Design review of a minibinder against the Rieske domain of beet choline monooxygenase

The binder covered a surface formed mostly by strands on the Rieske domain of chloroplastic choline monooxygenase from Beta vulgaris. This surface combined accessible backbone, a valine and a tyrosine near the start of the domain with a patch of tryptophan, proline and phenylalanine near its end. The binder, a helical protein of 92 residues, lay against it with its first two helices.

Target sequence: WQVAGYSEQVKEKNQYFTGSLGNVEYLVSRDGQGELHAFHNVCTHRASILACGSGKKSCFVCPYHGWVYGLDGSLAKASKATETQNLDPKELGLAPLKVAEWGPFILI

Starting binder sequence: SFQEDANRLAMMFMEMGARSPKVAKKVMKKNEKRIRRVMHKFVRAQELQRQGRFKELRRVDKKFRKALKKLMKAMRADFERRMAAGEALSNN

The two are predicted to dock like this:
């Protein structure tokens, strides 16, 4: 277990933060249902960094191609490329990381 | 490193929680502002490291380590004081 951040960064629904541990770029979010998630901070379309900094969002939008991810990591909206390339949207969600909340700490 | 120091703080807190969740909660609430300030320095250190700003990282890391040591000492003392008070009431 490694400290990734602290609980106040995701105290409220729709809050998120980003960071890195070694070569791992991570994204931590609290979804609209209040559930805690962590992901590799990489868009599954073109492997670009998905989110920066910290704050509050209802979804993550890839800056290059506009793919939309829910705070639970699901792919909520993809370009026409998914339809024309016969890609399964359920397999294109964000890659998960294990995450735990322990008092004031977020661990991954 | 600042990562190892942050992990040590988390481990101390988990040990307190295993001994008494209620007392650990009270100690956290009393030290909430200090914990926040220490964790802000941790997050700043992470960002500086990610950006390769190592001169600034060294300065923040030094401040983080100093603040962390003071915080851990204060939390440990407060926790043990509260445990002793609770233990005395239980024995009566």
């Amino acid at each position: 277990w490694q400290v990734a951040g602290y609980s106040e960064q995701v105290k409220e629904k729709n809050q998120y933060f980003t960071g890195s541990l070694g070569n791992v770029e991570y994204l931590v979010s609290r979804d609209g249902q209040g559930e805690l998630h962590a992901f590799h901070n990489v868009c599954t379309h073109r492997a670009s960094i998905l989110a920066c900094g910290s704050g509050k969002k209802s979804c993550f939008v890839c800056p290059y191609h506009g793919w939309v991810y829910g705070l639970d990591g699901s792919l909520a909206k993809a370009s026409k490329a998914t339809e024309t390339q016969n890609l399964d949207p359920k397999e294109l969600g964000l890659a998960p990381l294990k995450v735990a909340e322990w008092g004031p700490f977020i661990l991954i | 490193s600042f990562q190892e120091d942050a992990n040590r703080l988390a481990m101390m807190f988990m040990e307190m929680g295993a001994r008494s969740p209620k007392v650990a909660k009270k100690v956290m609430k009393k030290n909430e502002k200090r914990i926040r300030r220490v964790m802000h320095k941790f997050v700043r250190a992470q960002e500086l490291q990610r950006q390769g700003r190592f001169k600034e990282l060294r300065r923040v890391d030094k401040k983080f380590r100093k603040a962390l040591k003071k915080l851990m000492k204060a939390m440990r003392a407060d926790f043990e004081r509260r445990m002793a008070a609770g233990e005395a009431l239980s024995n009566n």

All structures and binding effects here were computed, not measured, and may be mistaken. Each variant was made from the best design so far, called the incumbent, and compared with it. Every replacement was in the binder.

1. M39I changed a methionine in helix 2 that lay against the target's Y6 and F105. Computed binding went down, and the starting design remained the incumbent. The variant could not be placed reliably on the target, so its contacts were unknown. A flexible, unbranched methionine may have fitted against the two rings in a way that isoleucine, which branches close to the backbone, could not.

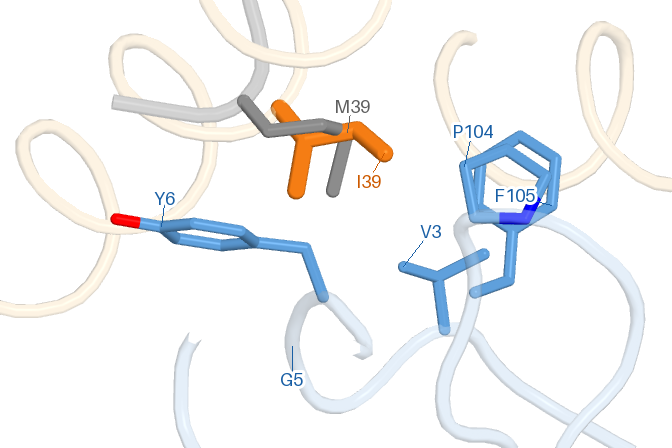
M39I is shown near target Y6, P104 and F105, with the old side chain in gray, the new one in orange and target residues in blue. Here and below, any dashes link polar atoms that lie close in one sampled model; the text goes by what most predictions agree on, which may be fewer bonds.

2. F42Y and V43S altered neighbors in helix 2, where the phenylalanine had touched target V3 and the valine target Y6. The pair lowered computed binding and was dropped. Y42 stayed on V3 and added a hydrogen bond to its backbone, but S43 only grazed target Q9, and binder M28 lost contact with target G103. Losing nonpolar cover on Y6 may have outweighed the new bond, although neither replacement was tested alone.

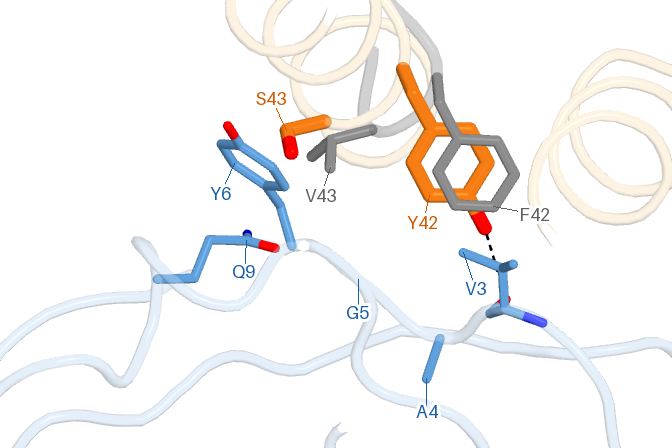
F42Y and V43S are shown with target V3, A4, G5, Y6 and Q9.

3. A10T and M14Q put polar side chains into helix 1, where the alanine had rested on target F105 and the methionine on target W102. Computed binding was about the same, so the incumbent stayed. T10 reached target V3 and W102 as well as F105, and Q14 still lay against W102. Both positions seemed to tolerate some polarity while contact with the rings was maintained.

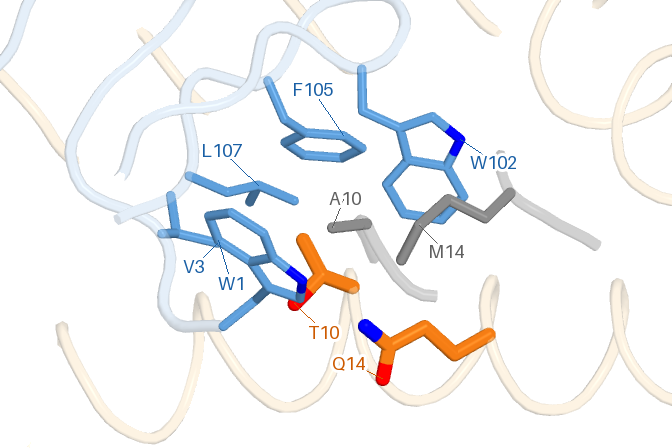
A10T and M14Q appear beside target V3, W102, F105 and L107.

4. L9I reshaped a leucine that touched target F105, while E32M removed a negative charge that sat close to target E8. Together they left computed binding essentially level and were not kept. I9 retained the F105 contact, and M32 brushed target P104. Removing repulsion between two glutamates can help in principle, but here it may have been weak already, or the two replacements may have offset each other.

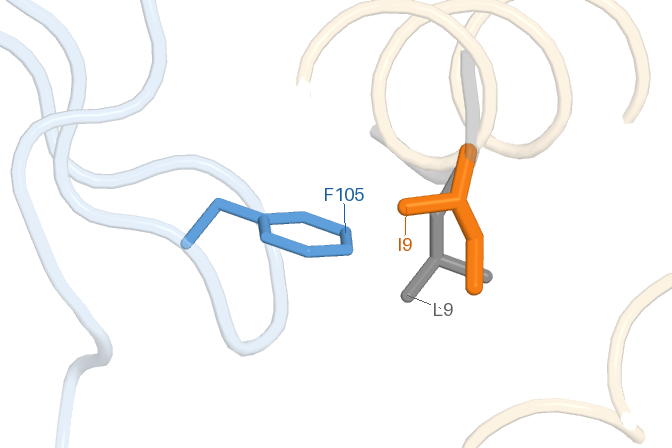
L9I is shown next to target F105.

5. A6S added a hydroxyl to a small helix 1 residue that sat against target V3. There was no appreciable change in computed binding, and the alanine was retained. S6 made the same contact, probably because serine was small enough to occupy nearly the same space.

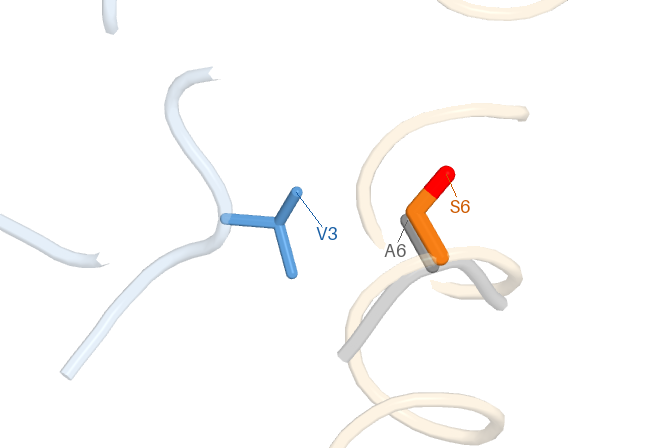
A6S is shown with target V3.

6. F13M replaced a helix 1 ring that contacted target P104 and F105, and A77K changed a helix 3 residue with no persistent target contact. Computed binding rose sharply, and this variant became the incumbent, carrying both replacements forward. M13 touched target W102 in addition to P104 and F105, while K77 made no lasting contact and binder M28 left target G103. A flexible methionine plausibly followed the contours of this patch better than a rigid ring. Its location made F13M the likelier cause, but the variant did not separate the two replacements.

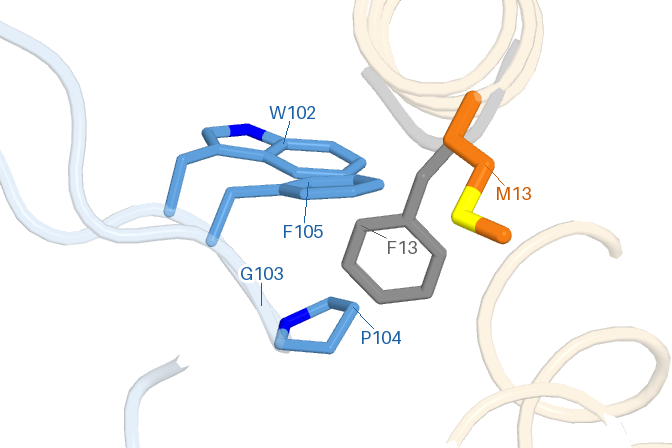
F13M appears alongside target W102, G103, P104 and F105.

7. L9K put a positive charge in place of the leucine resting on target F105. This sent computed binding far down, and the leucine stayed. K9 had no stable contact with the target, although binder M28 regained its contact with target G103. The lysine probably favored water over the aromatic surface, leaving part of F105 uncovered.

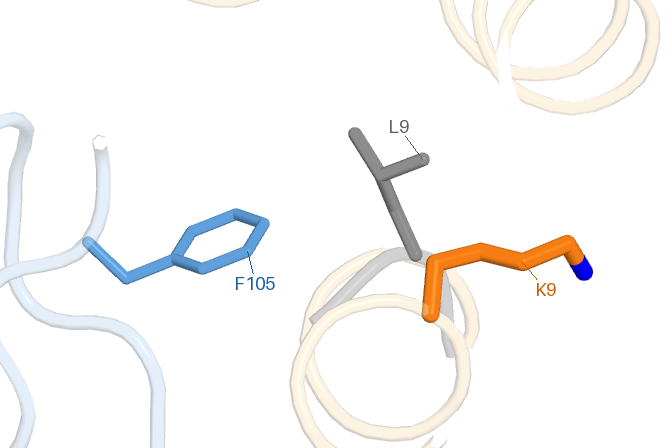
L9K is shown beside target F105.

8. A6F and N7S changed adjacent residues in helix 1. The alanine had touched target V3, and the asparagine had lain against target Q2 while hydrogen bonding to the V3 backbone. Computed binding fell steeply, and the pair was discarded. No dependable arrangement of the complex emerged, so contacts could not explain the loss. A phenyl ring might have crowded the strand, and serine might have been too short to reach its backbone.

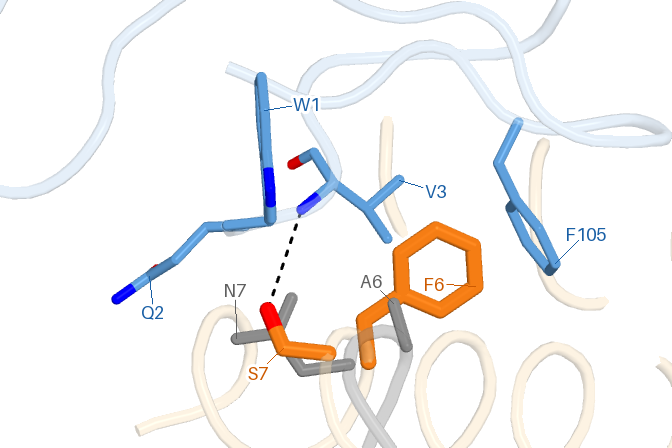
A6F and N7S are shown with target W1, Q2, V3 and F105.

9. A6V modestly enlarged the alanine facing target V3. Computed binding held roughly steady, leaving the incumbent in place. V6 continued to touch V3. Taken with the serine variant, this suggested that the position accepted several small side chains, polar or nonpolar, without a clear preference among them.

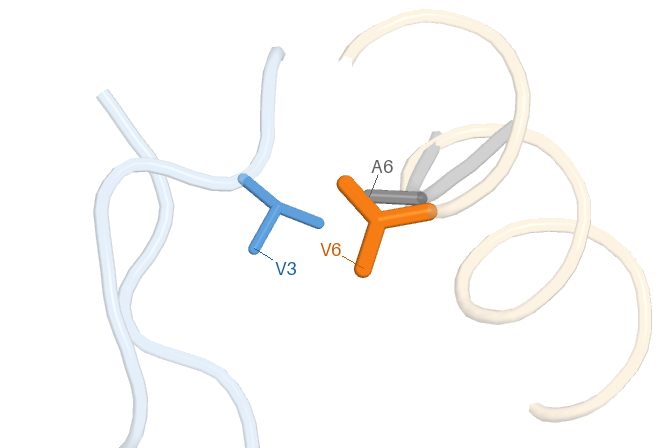
A6V appears next to target V3.

10. A6L lengthened the same residue over target V3, and H40Y replaced a helix 2 histidine that both touched and hydrogen bonded to target Y6. The result was a large drop in computed binding, and neither was kept. L6 still met V3, but binder F42 lost its own contact with that valine. Y40 lay against Y6 without the hydrogen bond. Leucine may have displaced F42, which would fit a size limit at position 6, though the bulkier ring at position 40 could also have contributed.

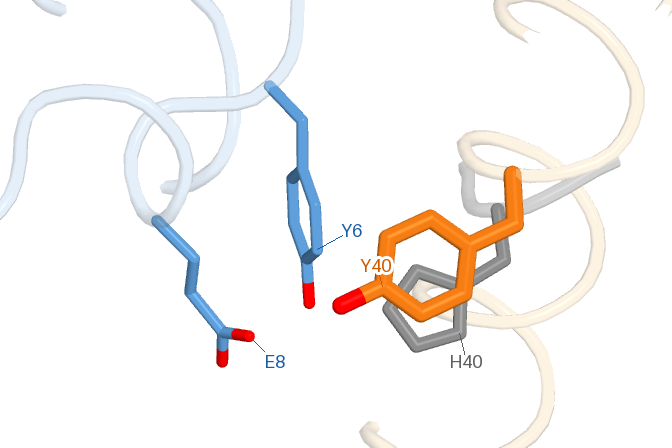
H40Y is shown with target Y6 and E8.

11. M13F restored the original ring where methionine had touched target W102, P104 and F105, and S90E added a charge at a loop position with no regular target contact. Computed binding went down by a wide margin, so the incumbent stood. F13 touched the same target residues, E90 found no steady partner, and binder M28 lost a contact with target W102. Because K77 was still present, the result strengthened the inference that methionine at position 13 mattered, perhaps through a closer fit. An effect of S90E could not be excluded.

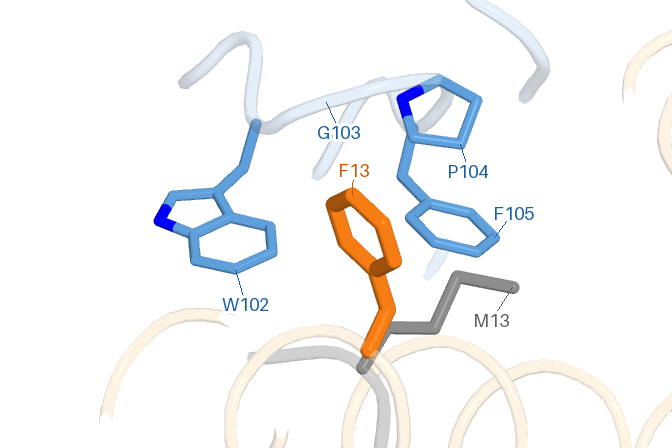
M13F is shown against target W102, G103, P104 and F105.

12. N7D made an acid of the asparagine that contacted target Q2 and the V3 backbone, while H40V removed the histidine bonded to target Y6. Computed binding scarcely moved, and the pair was not adopted. D7 preserved both the Q2 contact and the backbone hydrogen bond, whereas V40 only skimmed Y6. Aspartate's similar shape probably let it stand in for asparagine. The histidine's hydrogen bond appeared dispensable, unless D7 compensated for its loss.

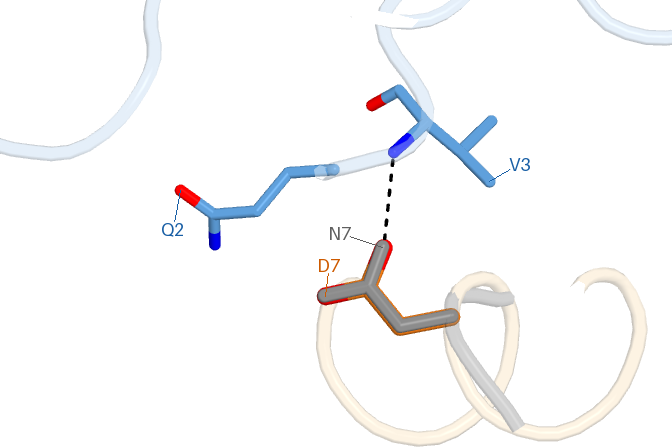
N7D appears with target Q2 and V3.

13. L9Y and M13H introduced polar rings where leucine had touched target F105 and methionine had spanned target W102, P104 and F105. The variant roughly matched the incumbent in computed binding and did not replace it. Y9 stayed on F105 and H13 on P104 and F105, but neither H13 nor binder M28 reached W102. Those lost contacts cautioned against explaining position 13 through W102 alone. Histidine may have fitted where the larger phenylalanine did less well, or tyrosine may have made up for a loss.

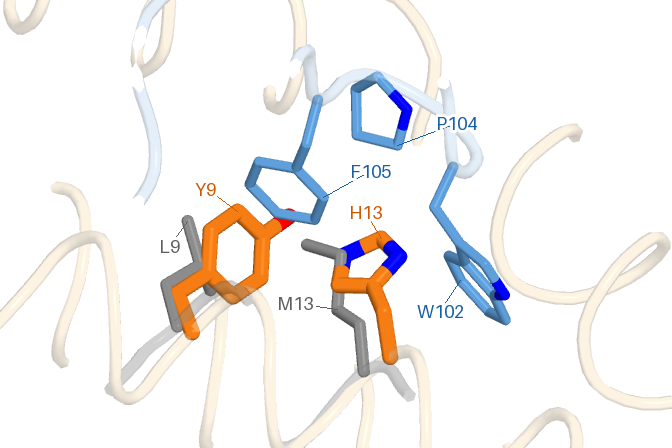
L9Y and M13H are shown near target W102, P104 and F105.

14. R50Q exchanged a helix 2 arginine that had no sustained target contact for a shorter, neutral side chain. Computed binding went up, and the variant became the incumbent. Q50 made light contact with target T18, G19, S20 and E25. Glutamine may have settled more easily at this edge of the site, but such faint contacts explained the gain only in part.

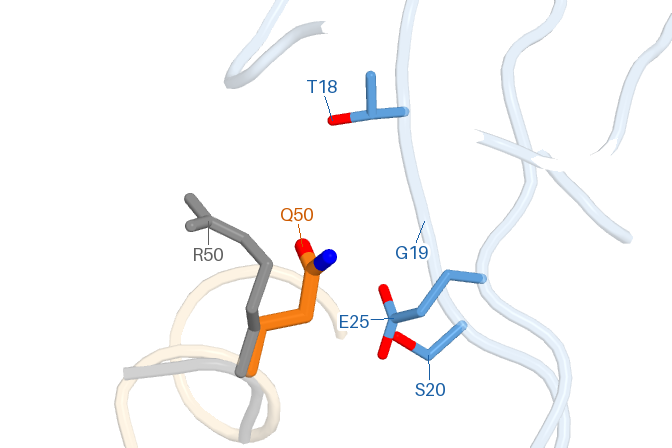
R50Q is shown with target T18, G19, S20 and E25.

15. S1D placed a negative charge at the binder's first residue, a loop serine with no consistent target contact. Computed binding remained much as before, and the serine was kept. D1 likewise found no lasting partner, presumably because this end of the chain lay outside the interface.

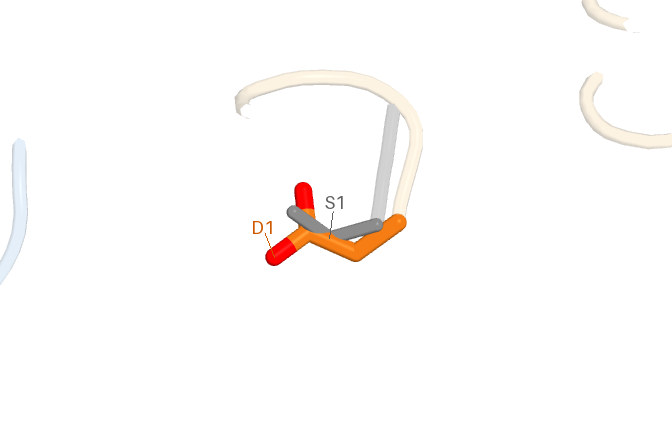
S1D is shown with no target residue close enough to be drawn.

16. Q3E charged a helix 1 glutamine that hydrogen bonded to the target's V3 backbone and touched its L21, and A10G removed a methyl group resting on target F105. A steep fall in computed binding followed, and the incumbent was retained. E3 kept the L21 contact but lost the hydrogen bond, while G10 made only glancing contact with V3 and F105. Charged glutamate cannot donate a hydrogen bond as glutamine can, and glycine both reduces packing and tends to destabilize a helix. Either or both could have caused the loss.

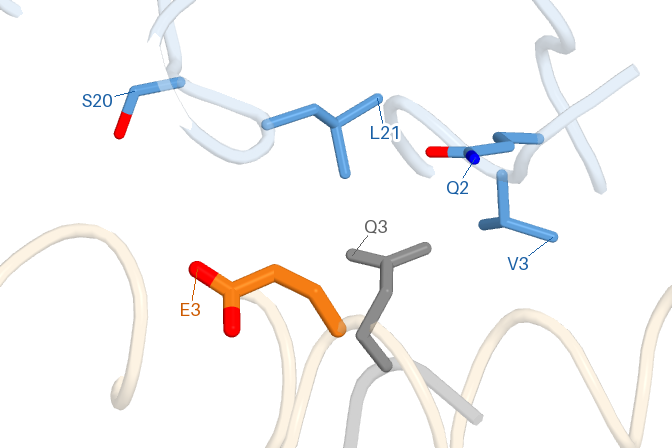
Q3E appears beside target Q2, V3, S20 and L21.

The best design overall was variant 14, which carried F13M, R50Q and A77K. Its computed binding was far above that of the starting design, and its interface was predicted with confidence.

Final binder sequence: SFQEDANRLAMMMMEMGARSPKVAKKVMKKNEKRIRRVMHKFVRAQELQQQGRFKELRRVDKKFRKALKKLMKAMRKDFERRMAAGEALSNN

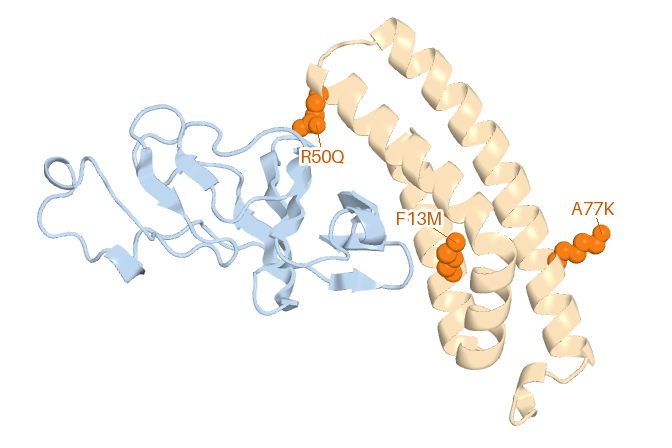
The whole final complex is shown with the target in pale blue, the binder in pale orange and the side chains that differ from the start as orange spheres.

The predictions favored a binder that covered the target's W102, P104 and F105 with well-fitted, largely nonpolar side chains, supplied in the final design by L9, A10, M13, M14, M28, I35 and M39. Methionine was favored over isoleucine at position 39, and apparently over phenylalanine at position 13, although that comparison always included a second replacement. Position 9 seemed to need a side chain that stayed on F105, as leucine, isoleucine and tyrosine did and lysine did not.

Along the strand containing target V3, the predictions favored hydrogen bonds to the backbone from binder positions 3 and 7, with glutamine at the first and asparagine or aspartate at the second. Between them, position 6 suited a small residue such as alanine, serine or valine. Helix 2 completed the final interface: R36 formed a salt bridge with target E8, H40 touched target Y6, F42 and V43 met target V3 and Q9 respectively, and Q46 hydrogen bonded to target Y26 and the A4 backbone. R36 and Q46 were never varied, so their importance was untested. At the edge of the site, position 50 favored glutamine over arginine.

The clearest replacements to avoid were L9K and M39I, each of which lowered computed binding alone. With less certainty, because the evidence came from pairs, the predictions also disfavored bulky residues at position 6, glutamate at 3 together with glycine at 10, and tyrosine at 42 together with serine at 43.